# Designing a minibinder for UU111

The target is the uncharacterized protein UU111 from Ureaplasma parvum serovar 3.

Target sequence: MNYKYSAEEKQIIYNYILREYGQVDHIIFLSNEHIRVPIEYDILVIKKQNLQILMTFGLGAFKSHNHEENTQERAEIFLELPVDWDFNKHENMWPVHFLINIVKYSYSNHLTLKWLQTFINPSYFNKSNKIAGFLDLSWYGENSLECKINNDFFVSFYQILIIDDEELFYAKTNGIRALSKFFDDGKSRIVDLNRKSFVK

Starting binder: MSEKEKKEKKFNELVREFLKILSEKYLANGIDIALEELLEIAKKFAKENFKDDEEGQKKFIEIVKEVLAFLGADKEELKEAEKELEEAVK

Every structure and outcome here is computed, not measured.

## Helix 3 and the target strand

Q: In the starting binder, our first reference, F70 lies among target residues including F98, F119 and I120, and I31 touches target H97 and Y124. Binder I33 and N49 make no lasting contact. If I31F+I33L+N49H+F70S were made, would predicted binding suffer?

A: No, it is predicted to hold steady, and the reference stays. S70 hydrogen-bonds to the backbone of target I120, while F31 reaches target W94. These gains may offset the lost phenylalanine packing.

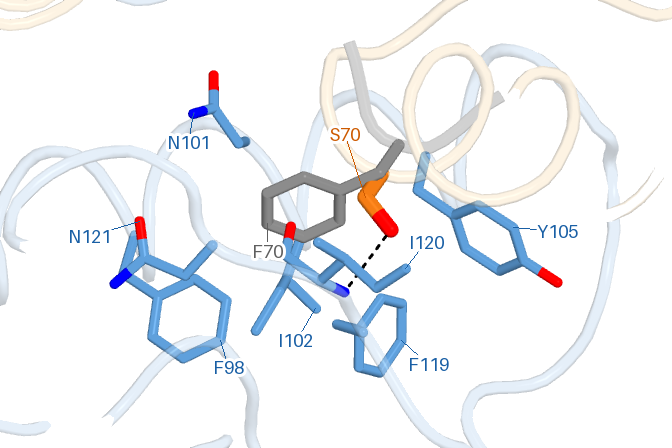
F70S near target F98, F119 and I120, with the old side chain gray, the new orange and target residues blue. These views use one predicted model apiece and draw its polar contacts as dashes; the discussion ignores those that don't recur across predictions.

Q: Binder N12 touches target F169, I63 grazes target I120 and K172, F70 covers the target strand, and K75 skims target N109. What's the verdict on N12Y+I63F+F70S+K75P?

A: Favourable: predicted binding improves greatly, making this the reference. Y12 and F63 both pack against target K172, S70 forms its backbone hydrogen bond, and P75 meets target N109. The rings plausibly bury more surface, though no mutation earns individual credit.

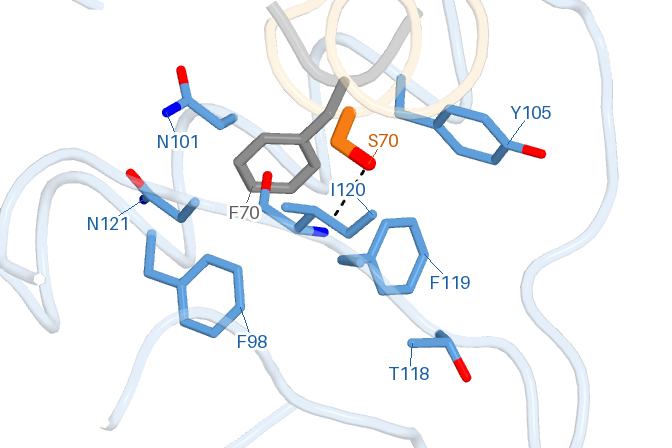
F70S beside target F119, I120 and N121.

Q: Binder S23 touches target F125, F63 meets target I120 and K172, L71 grazes target N101, and A73's backbone bonds to target N109. Would we regret ordering S23Y+F63I+L71S+A73T?

A: Probably; predicted binding gets much worse. No reliable pose emerges, so contacts cannot explain why.

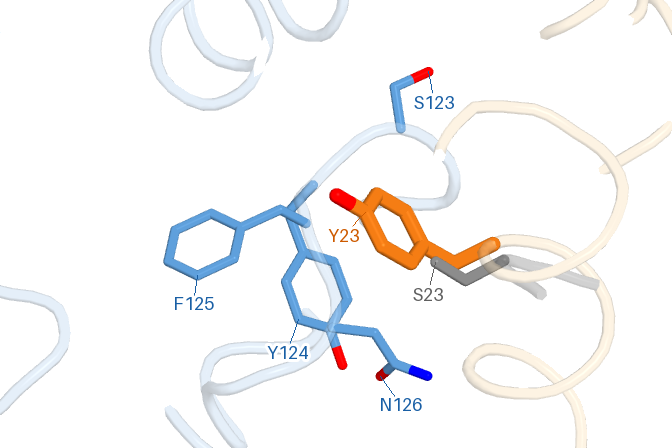
S23Y near target Y124 and F125, with the old binder laid onto the new pose.

Q: Binder K20 and S23 rest against target F125, and Y26 against target P122 and S123. Where does K20F+S23V+Y26W land relative to the reference?

A: Far below it in the prediction, with its placement uncertain. Bulkier side chains may crowd this target loop.

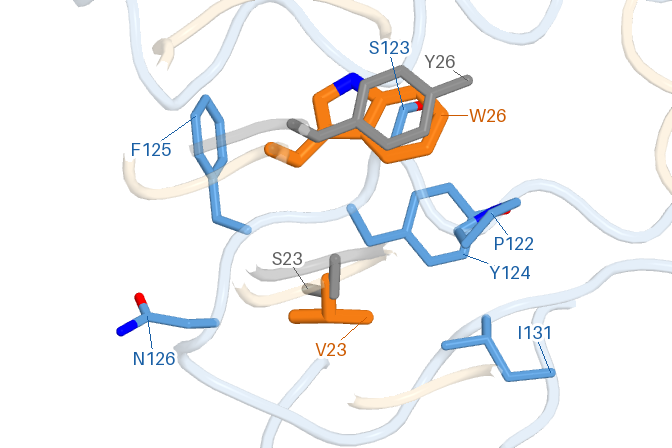
S23V and Y26W near target P122, S123 and F125.

Q: Binder Y12 contacts target F169 and K172, S70 bonds to target I120, and P75 touches target N109. Which is predicted to bind more tightly, Y12R+S70F+P75E or the reference?

A: The reference, by far. The pose shifts, R12 loses target K172, and E75 makes no lasting contact. F70 recovers its broad packing, so touching more residues does not guarantee a better design.

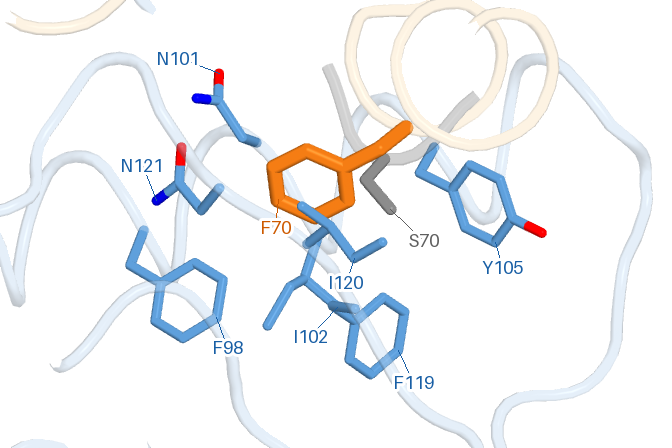
S70F among target F98, F119 and I120.

## Along helices 1 and 3

Q: Binder K20, on helix 1, leans on target F125. How would you describe the impact of K20R?

A: Most likely negligible for predicted binding. R20 keeps the positive charge but only brushes target F125, and binder R16 loses its salt bridge to target E166. Neither contact seems decisive, and the reference stays.

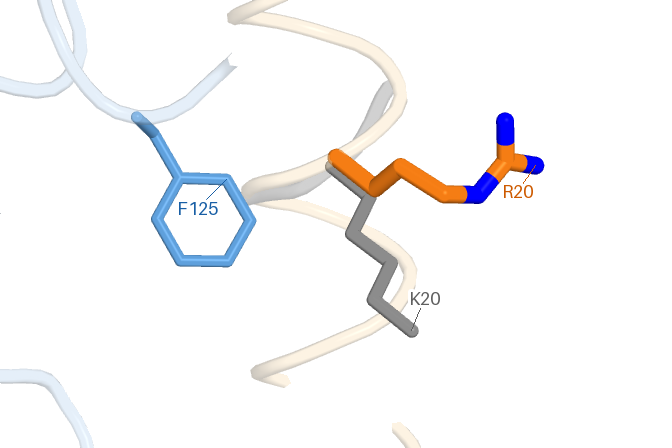
K20R beside target F125.

Q: Binder E8 hydrogen-bonds to target T173, K20 touches target F125, V67 meets target I120 and P122, and L71 skims target N101. Would E8I+K20R+V67T+L71S hurt predicted binding?

A: Yes, it is predicted to suffer badly. I8 loses the hydrogen bond, while T67 keeps valine's partners. Placing a hydroxyl against those nonpolar side chains may add to the cost.

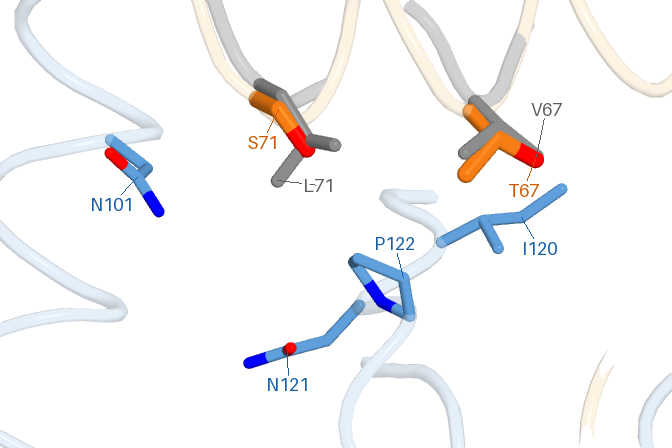
V67T and L71S near target N101, I120 and P122.

Q: Binder E66, on helix 3, lies against target I120 and forms a salt bridge with target K172. What's the verdict on E66Y?

A: Unfavourable, with far weaker predicted binding and no dependable pose. This lone mutation suggests that the charge pair matters, or that a ring cannot fit here.

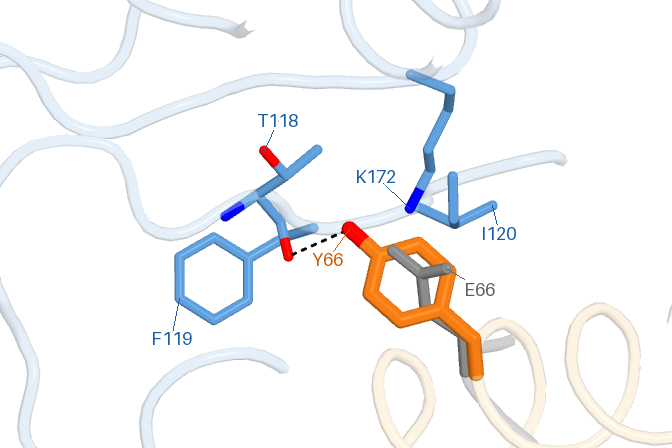
E66Y near target I120 and K172.

Q: Binder R16 forms salt bridges with target D165 and E166, S23 touches target F125, and P75 meets target N109. Is R16M+S23T+P75Y an order we'd regret?

A: Probably; computed binding is much worse. M16 packs against target L168 and F169, T23 bonds to target P122's backbone, and Y75 only grazes target S108. Methionine cannot pair with the acids, which may explain part of the loss.

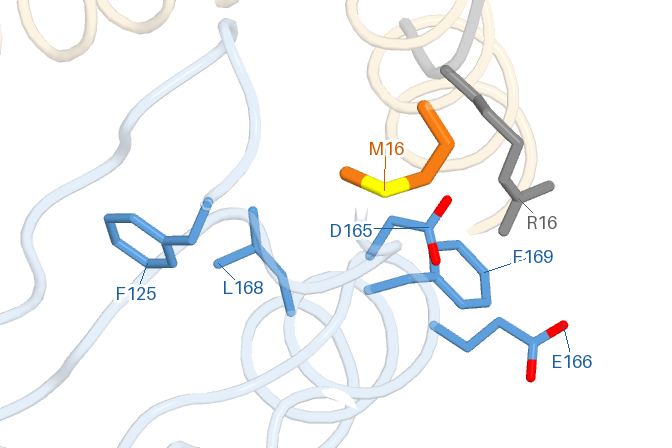
R16M near target D165, E166 and F169.

Q: Binder F63 sits against target I120 and K172. Where does F63D land relative to the reference?

A: Far below it in predicted binding, without a trustworthy pose. Aspartate might seem a natural partner for lysine, but this site apparently prefers nonpolar packing against isoleucine and lysine's hydrocarbon stem.

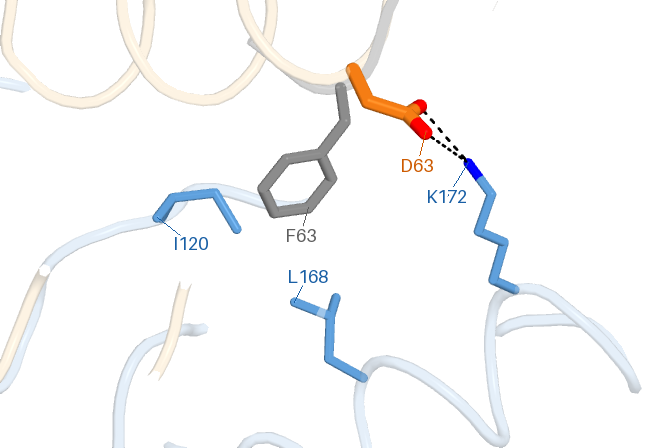
F63D near target I120, L168 and K172.

Q: Binder S23 touches target F125, L71 grazes target N101, and P75 and, faintly, L78 meet target N109. Which should bind more tightly in the model, S23V+L71S+P75S+L78S or the reference?

A: The reference, by a wide predicted margin. The variant has no clear placement; trading leucines for serines might also loosen the binder's own fold.

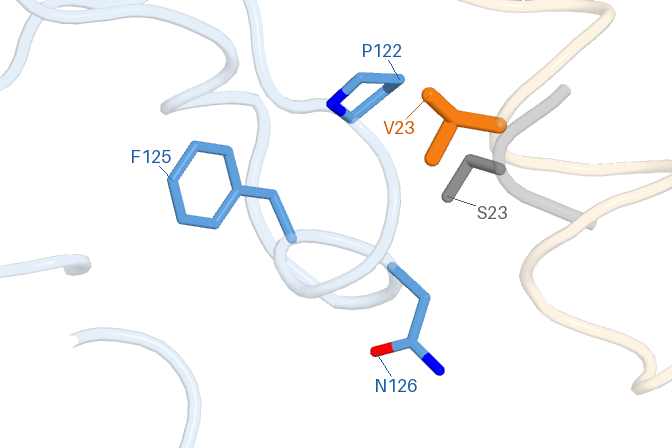
S23V near target P122, F125 and N126.

## Helix 3 and the binder's loops

Q: Binder L27 touches target N126, F63 meets target I120 and K172, and L71 skims target N101 and N121. How would you describe the impact of L27S+F63W+L71H?

A: Most likely positive for predicted binding, and this becomes the reference. W63 extends to target L168 and F169, H71 hydrogen-bonds to target N121, and S27 brushes target S123. Binder S23 also bonds to target Y124's backbone. Any of these could contribute.

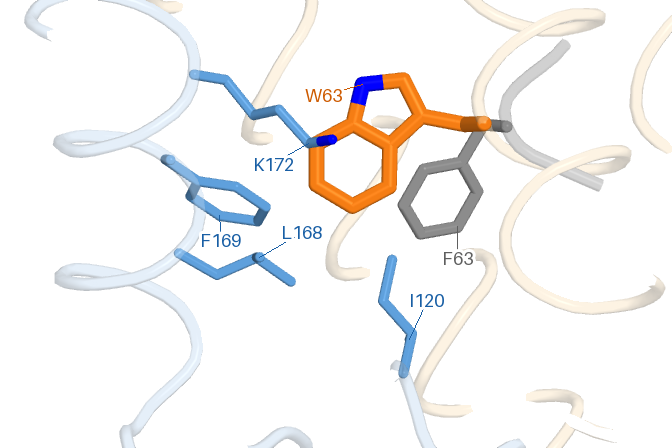
F63W among target I120, L168, F169 and K172.

Q: Binder R16 pairs with target D165 and E166, and binder E66 with target K172. I31 touches target H34, H97 and I100, and V67 target I120 and P122. If R16N+I31D+E66L+V67E were made, would predicted binding suffer?

A: Yes, severely, as modelled. The binder adopts a different pose, with L66 and E67 against target Y14. Removing salt bridges while putting charges at nonpolar contacts probably spoils the original fit.

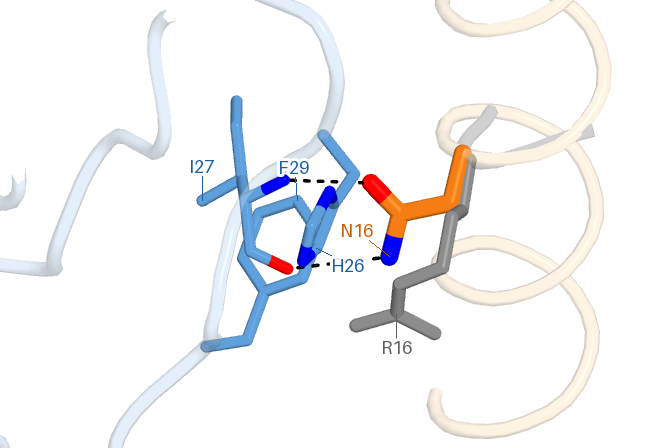
R16N near target H26 and I27, with the old binder laid onto the new pose.

Q: Binder K20 grazes target Y124, Y26's backbone bonds to target S123, and W63 spans target I120, L168, F169 and K172. What's the verdict on K20R+Y26T+W63F?

A: Favourable: predicted binding improves, giving a new reference. R20 remains peripheral, T26 packs against target S123, and F63 keeps target I120 and L168. Binder Y12 regains target K172, perhaps because the smaller ring leaves room.

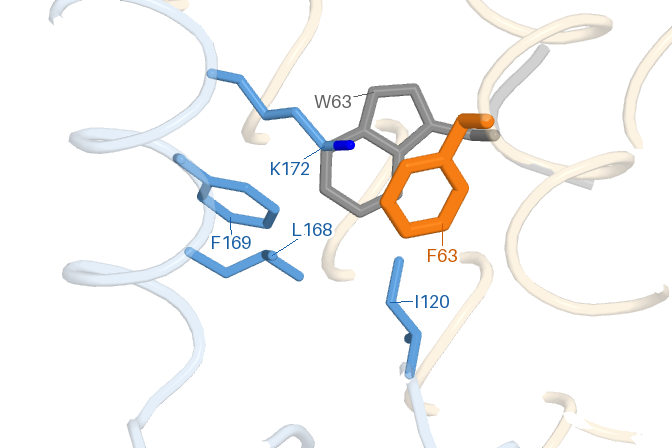
W63F near target I120, L168 and K172.

Q: Binder S23 bonds to target Y124's backbone, T26 touches target S123, and A28 has no regular partner. Would we regret ordering S23L+T26N+A28M?

A: Probably; expected binding falls sharply, and the pose is unresolved. Every variant replacing S23 has fared badly, suggesting limited room there, although each carries other mutations.

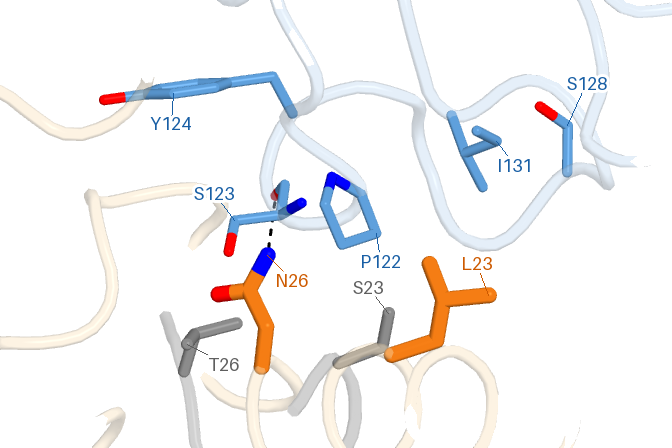
S23L and T26N near target P122, S123 and Y124.

Q: Binder E66 pairs with target K172, while A73's backbone and P75 contact target N109. Where does E66Y+A73D+P75H land relative to the reference?

A: Far below it in the prediction, with no convincing pose. E66Y, damaging alone, could be enough to explain this.

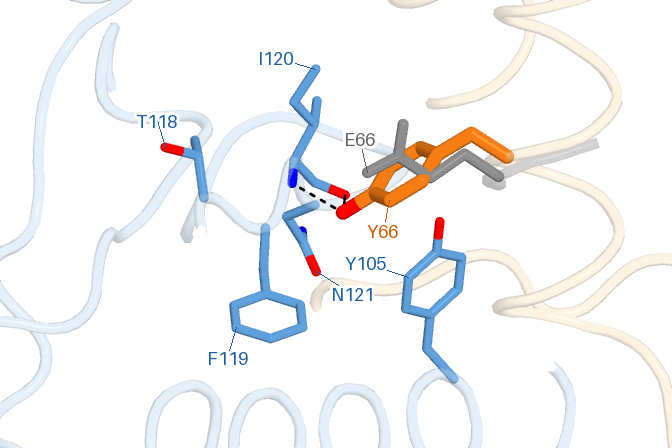
E66Y near target T118 and I120, with the old binder laid onto the new pose.

Q: Binder H71 now rests on target P122, without its earlier hydrogen bond. Which is predicted to bind more tightly, H71T or the reference?

A: The prediction favours H71T, which becomes the reference. T71 touches the same proline, so the contacts leave the gain unexplained.

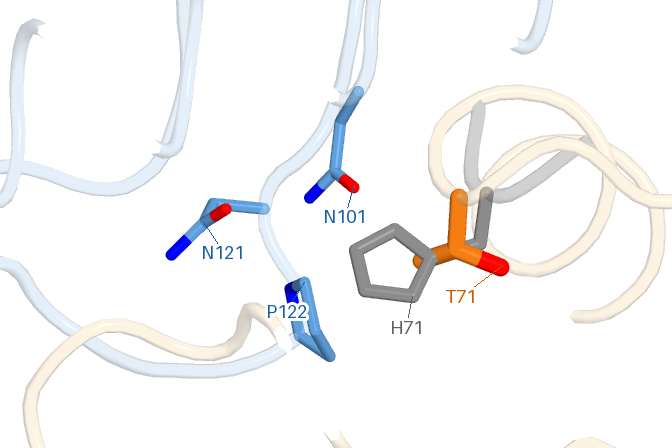
H71T near target N101, N121 and P122.

Q: Binder A73's backbone bonds to target N109, D74 touches target S108, and P75 meets target N109. How would you describe the impact of A73T+D74Y+P75S?

A: Most likely negligible for predicted binding, so the reference stays. T73 and S75 make only glancing contact. Y74 reaches target Y107 and binder D32 pairs with target K104, possibly compensating.

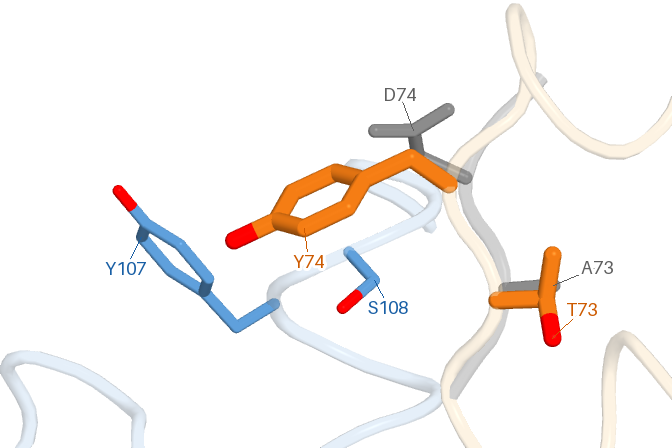
D74Y and A73T near target Y107 and S108.

## The whole interface

The best design, predicted to bind far better than the start, carries N12Y+K20R+Y26T+L27S+I63F+F70S+L71T+K75P.

Final binder: MSEKEKKEKKFYELVREFLRILSEKTSANGIDIALEELLEIAKKFAKENFKDDEEGQKKFIEFVKEVLASTGADPEELKEAEKELEEAVK

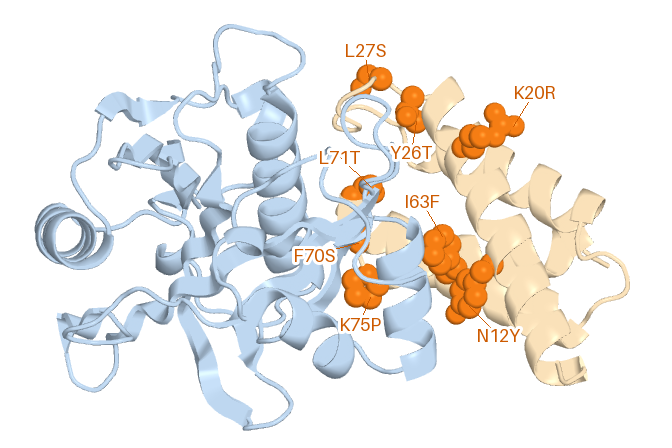
The final complex, target pale blue and binder pale orange, with side chains that differ from the start as orange spheres.

The predictions favour a helix 3 that covers target I120 and P122: an aromatic ring at binder position 63, glutamate at 66 facing target K172, valine at 67, serine at 70 bonding to the strand's backbone, and threonine at 71. Single mutations support the choices at 63, 66 and 71; the others rest on contacts and combined mutations.

On helix 1, they favour tyrosine at 12 against target F169, arginine at 16 facing target D165 and E166, and a small serine at 23 beside target Y124. Binder position 20 accepts lysine or arginine, and positions 73 to 75 tolerate some change. The predictions argue against aspartate at 63 and tyrosine at 66 and, less certainly, against enlarging 23, removing the charge at 16, making 67 polar or placing serine at 71.